The target is an SCP domain-containing protein from Halorubrum sp. 48-1-W.

Target sequence: MTASVGAVMNRRSALVVGATALAGCLAEADRGHQPREAEAEAHELINDARTEAGVAPVDVTDALTSAAREHSRDMLAREYYSHTTPEGDDASDRAGCSAGEILHRGEAGRMKNEGGDGVWYTYRPEELAGYVVEGWTLSSRHREILEAPRWQGVGVGVAIGDDDRFFATAVFC

Starting binder sequence: DKKEKEERYFDAMGILQKLNRIIVNLEEKLAASSSVEEFRKVAEKLIEFSQKFKELDEKIEKEFPEY

Backbone model:
């Protein structure tokens, strides 16, 4: 038994009452938003798409990751969706190189699949990354950036808010 | 305003994603078709939806170049 059993049981009971059983408890333990894992999964999916297109994979760099995270967090915090901050800074300013950038946003936890009949959950990092990278590869403009042979590095930044909205940025150089 | 334009962009991207899923389903049906008549019908639908997808993708690029 852990310390503060009474307090832990009360909060756990309030959370679990509607959920029940093992699947709910395991899902709660795994449901914490994991933006760092989603970033890593997106990197893998980006390189899968690049390999399919016959171009070299890109390596993650700390600089590009920091630039991507900074932008995703800023868009979330200040509630805008743009390559350019309200101050006029763009991806190249953030990355310190002649960068390419692609963006996405959505809601963590739920989205409809094809036909509108089912529900996909984006709580898991691979689900969120799959949703984001699918959007980038379906759009010709985003796909052209993602698959450009000139890139050597990438950074992916995911920011998820308390209201489950997320922003995602991939920066290439 | 900007928020309305963002909404129209994401609505259009959602339709694009739905069209892709219809196309994938039609490709699967094409591969599984058991008669010439079925094959032809599925192929005609596939062409139709592929054209709709291409047109929407081009429209998104034109209308929303900033995204």
């Amino acid at each position: 038994m852990t310390a503060s059993v009474g307090a832990v049981m009360n909060r756990r009971s309030a959370l679990v009452v509607g959920a029940t059983a093992l699947a709910g408890c395991l899902a709660e333990a795994d449901r914490g938003h994991q933006p760092r894992e989603a970033e890593a999964e997106a990197h893998e999916l980006i390189n899968d798409a690049r390999t399919e297109a016959g171009v070299a994979p890109v390596d993650v760099t700390d600089a590009l990751t920091s630039a991507a995270r900074e932008h995703s967090r800023d868009m979330l915090a200040r509630e805008y969706y743009s390559h350019t901050t309200p101050e006029g800074d763009d991806a190249s300013d953030r990355a310190g190189c002649s960068a390419g950038e692609i963006l996405h946003r959505g809601e963590a936890g739920r989205m409809k699949n094809e036909g509108g009949d089912g529900v996909w959950y984006t709580y898991r990092p691979e689900e969120l990354a799959g949703y984001v990278v699918e959007g980038w590869t379906l759009s010709s403009r985003h796909r052209e950036i993602l698959e450009a042979p000139r890139w050597q590095g990438v950074g992916v930044g995911v920011a998820i808010g308390d209201d489950d909205r997320f922003f995602a940025t991939a920066v290439f150089c | 305003d900007k928020k309305e334009k963002e909404e129209r962009y994401f609505d259009a991207m959602g339709i694009l994603q739905k069209l892709n899923r219809i196309i994938v389903n039609l490709e699967e049906k094409l591969a599984a078709s058991s008669s010439v008549e079925e094959f032809r019908k599925v192929a005609e639908k596939l062409i139709e939806f592929s054209q709709k997808f291409k047109e929407l993708d081009e429209k998104i690029e034109k209308e929303f170049p900033e995204y």

All structures and binding outcomes here are predictions, with no experimental measurements behind them.

Q: Pick the right word for the E6Q variant's predicted binding: stronger or weaker?

A: Neither; about equal. In the binder's first helix, E6 packs against target Y81, hydrogen-bonds to its backbone and forms a salt bridge with target R105. Glutamine keeps only the hydrogen bond, so the charge seems dispensable here. The starting design remains the parent, the best design so far and the basis for the next variant.

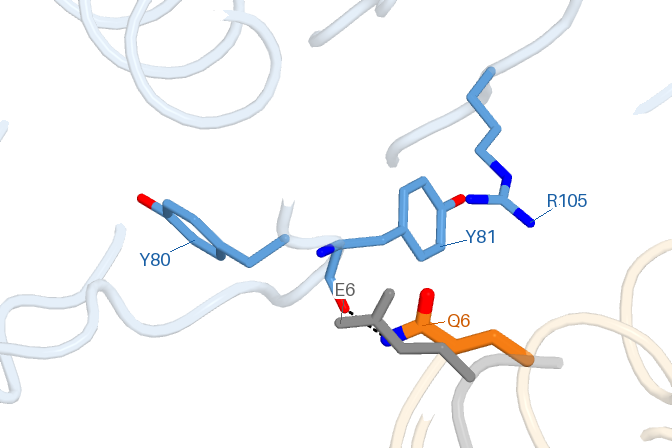
E6Q near target Y80, Y81 and R105, with the old side chain gray, the new one orange and target residues blue. Each close-up shows one of several predicted models, with close polar atoms joined by dashes; the description keeps to bonds found in a majority of the models.

Q: I'm tempted to drop E6M from the panel. Would that mean missing a better binder?

A: No, drop it; predicted binding declines sharply, and the binder cannot be placed reliably. Methionine lacks the hydrogen-bonding ability that glutamate and glutamine share, which may matter beside target Y81's backbone.

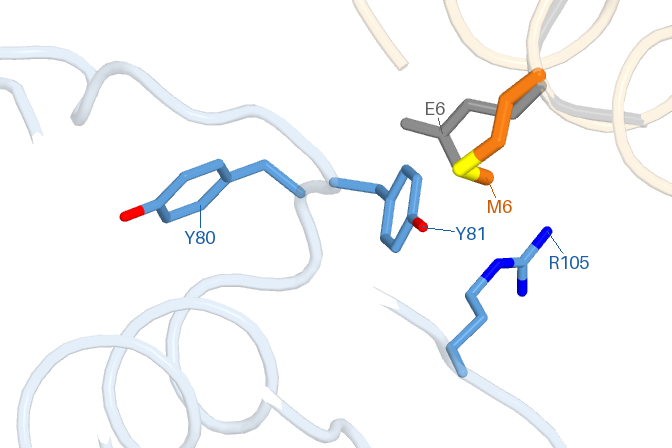
E6M laid onto the parent's pose, beside target Y80, Y81 and R105.

Q: Is the N20F variant a poorer binder than the parent?

A: Yes, it is predicted to be far poorer. Binder N20, in the first helix, rests against target L138. With phenylalanine no dependable pose emerges, perhaps because the ring is too bulky.

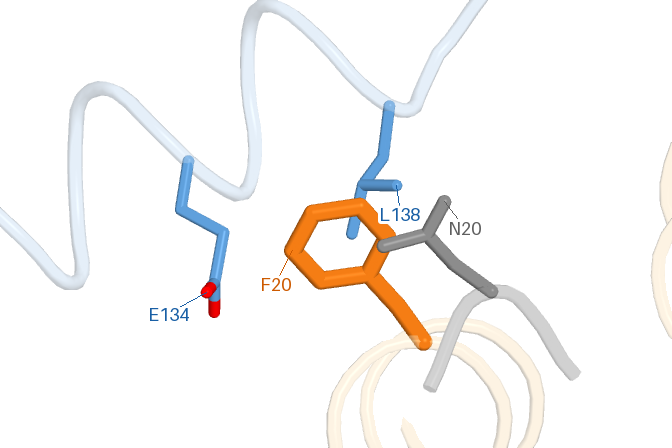
N20F with target E134 and L138.

Q: Could you give me your verdict on F10K: a help, a hindrance, or neither?

A: A large hindrance to modelled binding. Binder F10, in the first helix, lies against target Y81, H104 and R105. Lysine leaves the pose uncertain, plausibly because its positive charge repels that arginine.

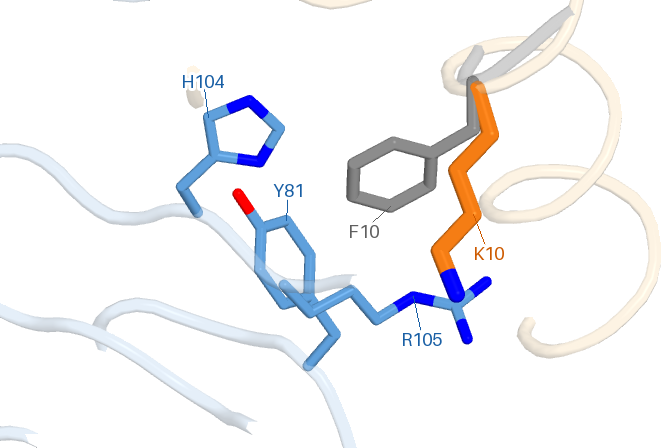
F10K superimposed on the parent's pose, with target Y81, H104 and R105.

Q: True or false: the F10D variant binds less tightly than the parent.

A: False; it is predicted to bind more tightly. Aspartate gives up the ring's contacts with target Y81 and H104 but stays against R105 and forms a salt bridge with it, suggesting that complementary charge suits this spot. The pose shifts: binder Y9 gains a hydrogen bond to target H142, while binder L16 and Q17 meet target S139 and Y131, respectively. This variant becomes the parent.

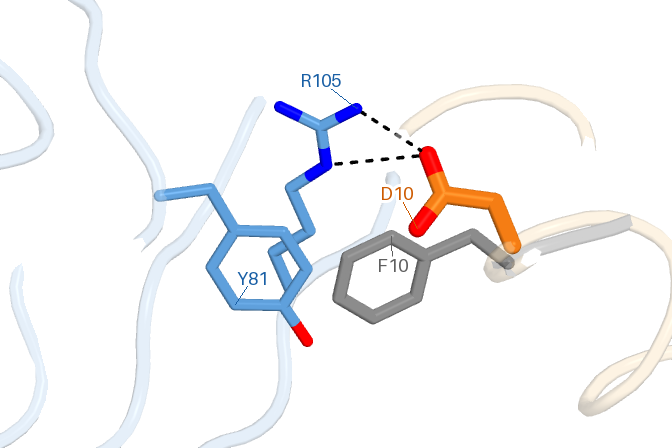
F10D with target Y81 and R105, the old binder laid onto the new pose.

Q: Stronger or weaker: which describes binding with E61V and E66D together?

A: Weaker, by prediction. Binder E61, in the second helix, grazes target R141, and valine only brushes S140 and R141. Binder loop position 66 skims target H83 either way. These faint contacts do not explain the decline, and neither mutation can be singled out.

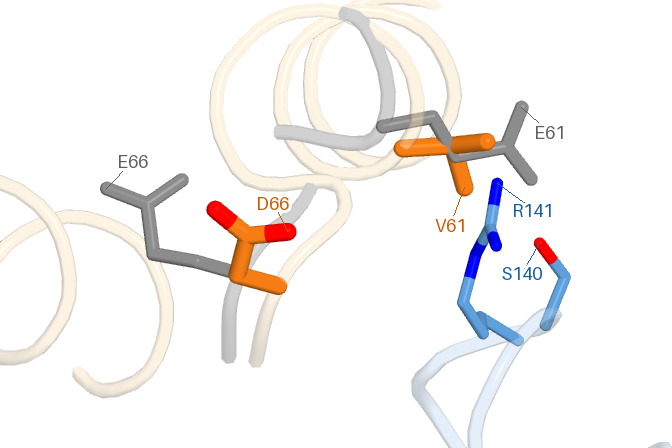
The E61V and E66D variant, with target S140 and R141.

Q: Would dropping Y9W from the panel mean missing a better binder?

A: No, drop it; computed binding falls steeply. Binder Y9, in the first helix, packs against target Y81 and hydrogen-bonds to H142. Tryptophan touches both but hydrogen-bonds to Y81 instead, and the binder shifts, possibly to accommodate the larger ring.

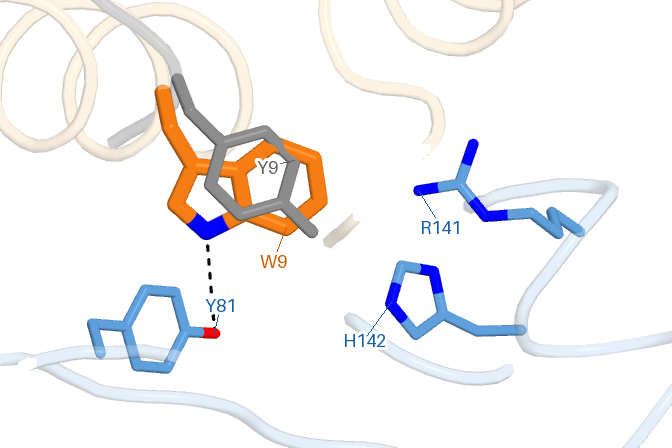
Y9W among target Y81, R141 and H142.

Q: Is the G14I variant a poorer binder than the parent?

A: No, it is predicted to be better. Binder G14 has no consistent target contact, and isoleucine only grazes target Y131, which explains little. Replacing flexible glycine might steady the first helix in this parent. G14I is carried forward.

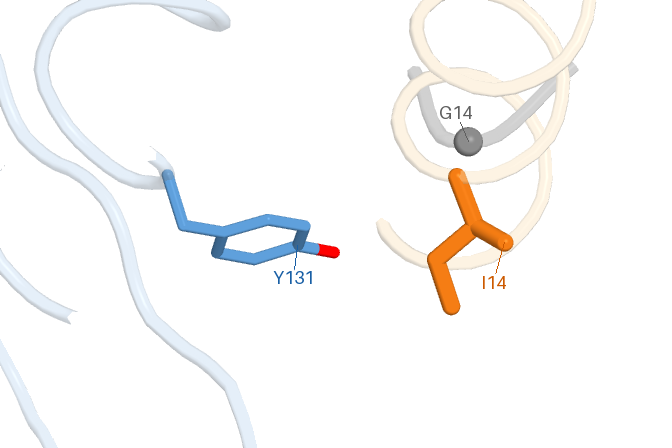
G14I beside target Y131.

Q: What is your verdict on Y9W with I14 in place: help, hindrance, or neither?

A: A large predicted hindrance again. Tryptophan lies against target Y81 and H142 without tyrosine's hydrogen bond to the latter. The pose moves, and binder D10 and R21 lose their packing against target R105 and W120, respectively. Tyrosine appears the better fit in both parents.

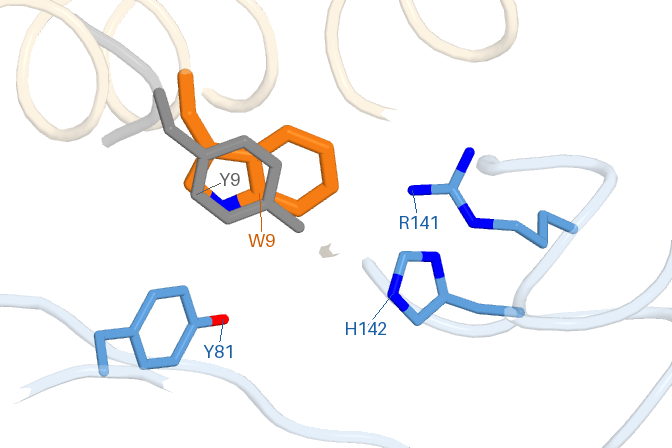
Y9W with target Y81, R141 and H142.

Q: True or false: the P65Q variant binds less tightly than the parent.

A: True; it is expected to bind far less tightly. The backbone of binder P65 hydrogen-bonds to target R141, whereas the variant has no trustworthy pose. Proline's rigidity may hold this loop in a useful shape.

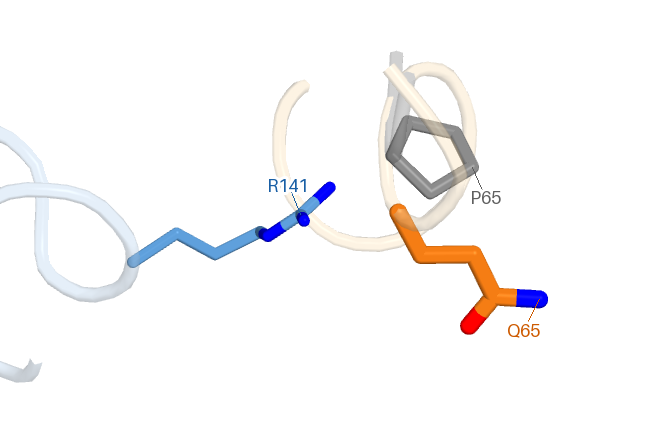
P65Q laid onto the parent's pose, near target R141.

Q: Pick the word for binding with V24A plus E61H: stronger or weaker?

A: Much weaker, as modelled. Binder V24, in the first helix, makes no lasting target contact, and binder E61 only skims target S140 and R141. The variant cannot be placed with confidence, and these contacts do not reveal which mutation is responsible.

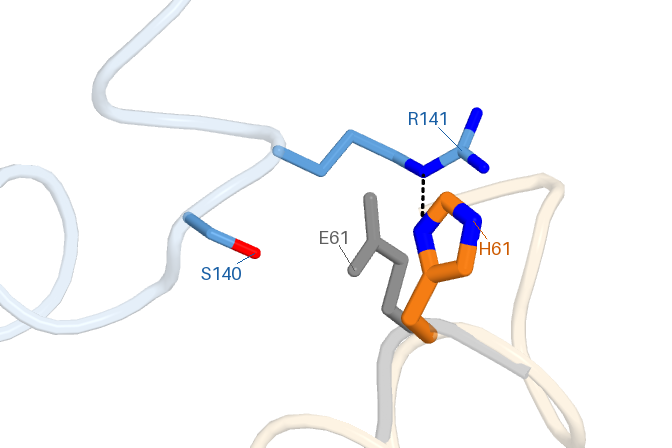
E61H beside target S140 and R141.

Q: I'm tempted to skip E6Q on the current parent. Would I miss a better binder?

A: No, skip it; predicted binding declines sharply. Binder E6 packs against target Y81 and pairs with R105, and glutamine now leaves the pose unresolved. A mutation tolerated in one parent can be costly in another.

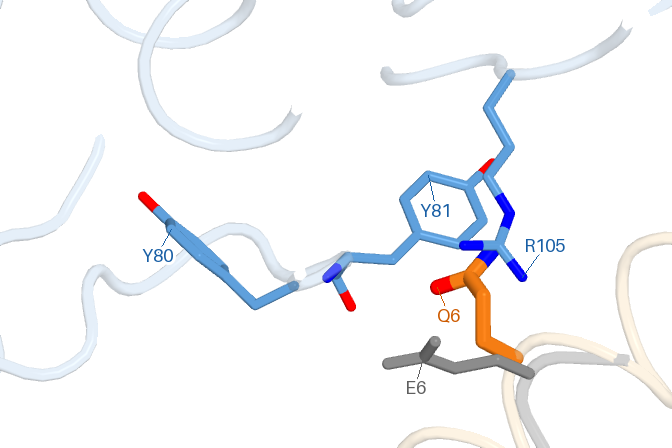
E6Q overlaid on the parent's pose, with target Y80, Y81 and R105.

Q: Is the variant combining E6Q and I14V a poorer binder than the parent?

A: Yes, far poorer in the prediction. No reliable pose shows what becomes of binder E6's contacts with target Y81 and R105, or binder I14's light touch on target Y131. E6Q alone does similar harm, so valine offers no evident rescue.

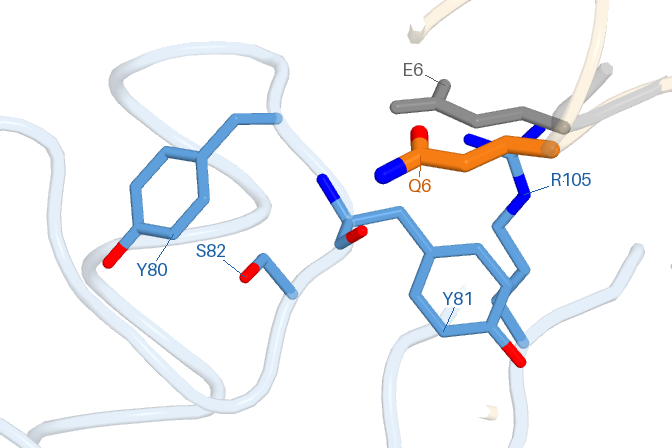
E6Q in the double variant, laid onto the parent's pose near target Y80, Y81, S82 and R105.

Q: Could you judge E6D together with E61N: a help, a hindrance, or neither?

A: A help to predicted binding. Binder D6 stays against target Y81 but loses the salt bridge to R105. Binder N61 hydrogen-bonds to target S140 and packs against R141, both of which glutamate only brushed. Binder K2 gains a hydrogen bond to target Y81's backbone, while binder K3 loses one to target E79's backbone. Neither mutation is tested alone, so the credit cannot be divided. Both enter the parent.

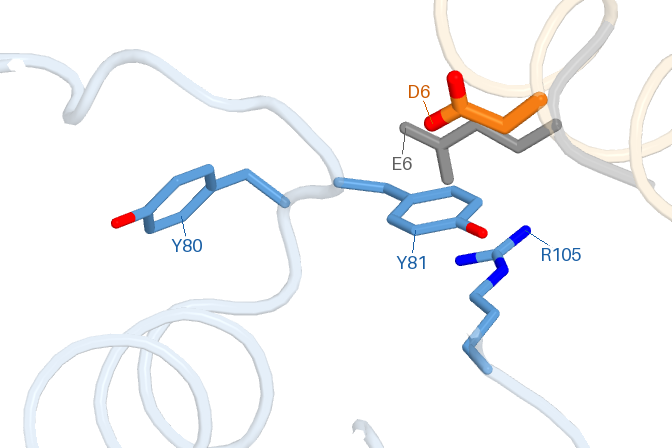
E6D with target Y80, Y81 and R105.

Q: True or false: L16V makes binding less tight than the parent's.

A: True, as computed. Binder L16, in the first helix, reaches target L138 and S139, while the shorter valine reaches only L138. A new hydrogen bond from binder Q17 to target Y131 apparently fails to compensate.

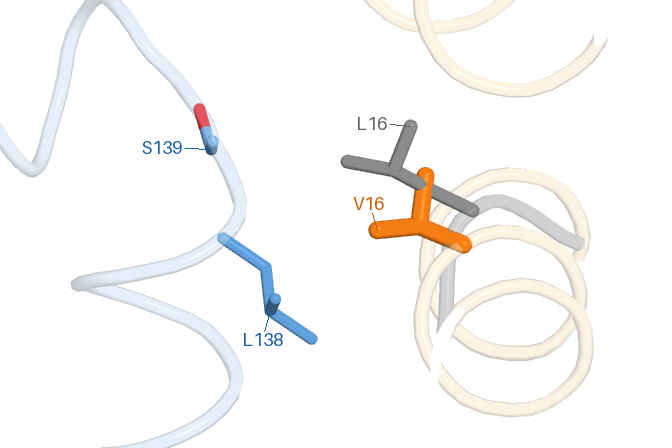
L16V beside target L138 and S139.

Q: Which word fits binding after the reversal I14G: stronger or weaker?

A: Neither; it is predicted to be about equal. Both residues make only glancing contact with target Y131. Isoleucine's earlier advantage may depend on the surrounding sequence, though the contacts do not show how. The parent keeps I14.

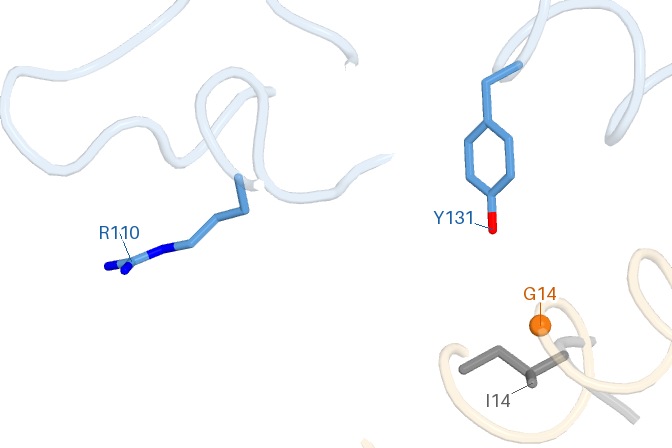
I14G with target R110 and Y131.

Q: If I drop N20L from the panel, do I miss a better binder?

A: No, drop it; modelled binding declines greatly. Leucine touches target L138 as asparagine does, but the pose shifts, and binder D10, M13 and L16 lose packing against target R105, G135 and S139, respectively. As with phenylalanine, a larger, nonpolar side chain seems ill suited here.

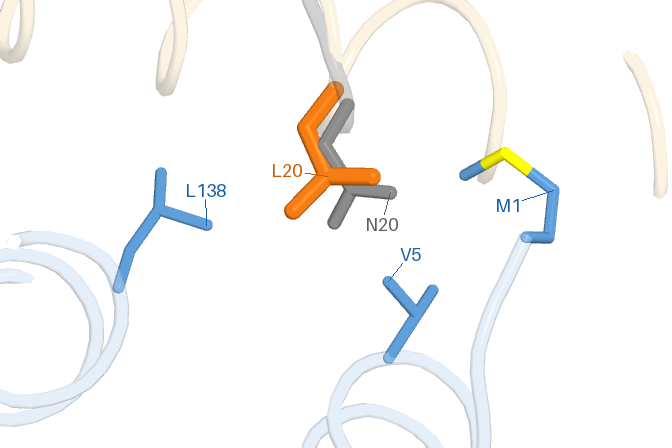
N20L with target M1, V5 and L138, the old binder laid onto the new pose.

Q: Is the I23E variant a poorer binder than the parent?

A: No, it is predicted to be equivalent. The pose shifts, but neither residue at this first-helix position keeps a steady target contact, which may explain the tolerance. The parent is unchanged.

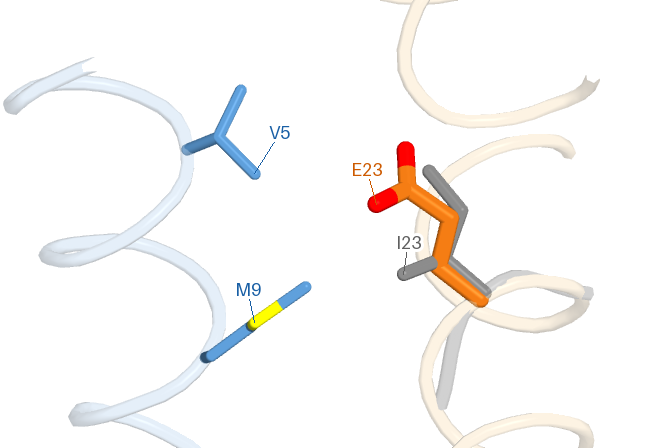
I23E with target V5 and M9, the old binder superimposed on the new pose.

Q: Which design is best overall?

A: The one carrying E6D, F10D, G14I and E61N. It is predicted to bind far better than the start, with a confidently modelled interface.

Final binder sequence: DKKEKDERYDDAMIILQKLNRIIVNLEEKLAASSSVEEFRKVAEKLIEFSQKFKELDEKINKEFPEY

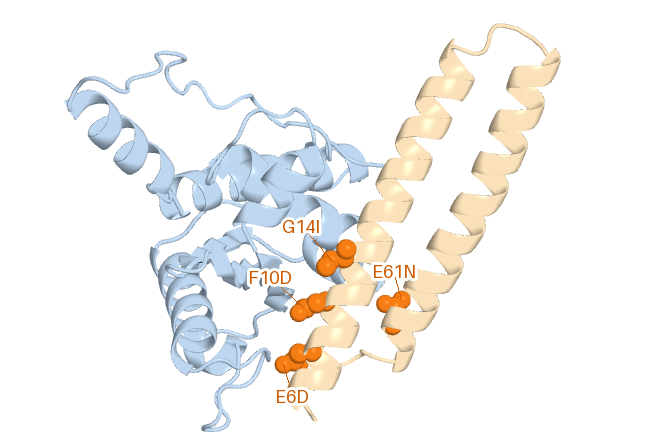
The final complex, with the target pale blue, the binder pale orange and side chains that differ from the start as orange spheres.

Q: What does this target want from a binder?

A: In the binder's first helix, the predictions favor aspartate at 10 against target R105, with tyrosine at 9 and an acidic residue at 6 against target Y81. Further along, they favor leucine's reach at 16 and small, polar asparagine at 20, both beside target L138. In the second helix and following loop, they favor asparagine at 61 (tested only with D6) near target S140 and R141, and proline at 65.

Unvaried positions also carry the modelled interface. Nonpolar binder M13 covers target G135 and S139, and binder F53 meets target L138. Binder Q17 and R21 make polar contacts with target E134, binder D57 hydrogen-bonds to target S140, and binder Y67 engages target Y81, H83 and H142.

The predictions disfavor lysine at binder position 10, tryptophan at 9, valine at 16, larger hydrophobic residues at 20 and glutamine at 65. At 6, they disfavor methionine and, in a parent carrying D10 and I14, glutamine.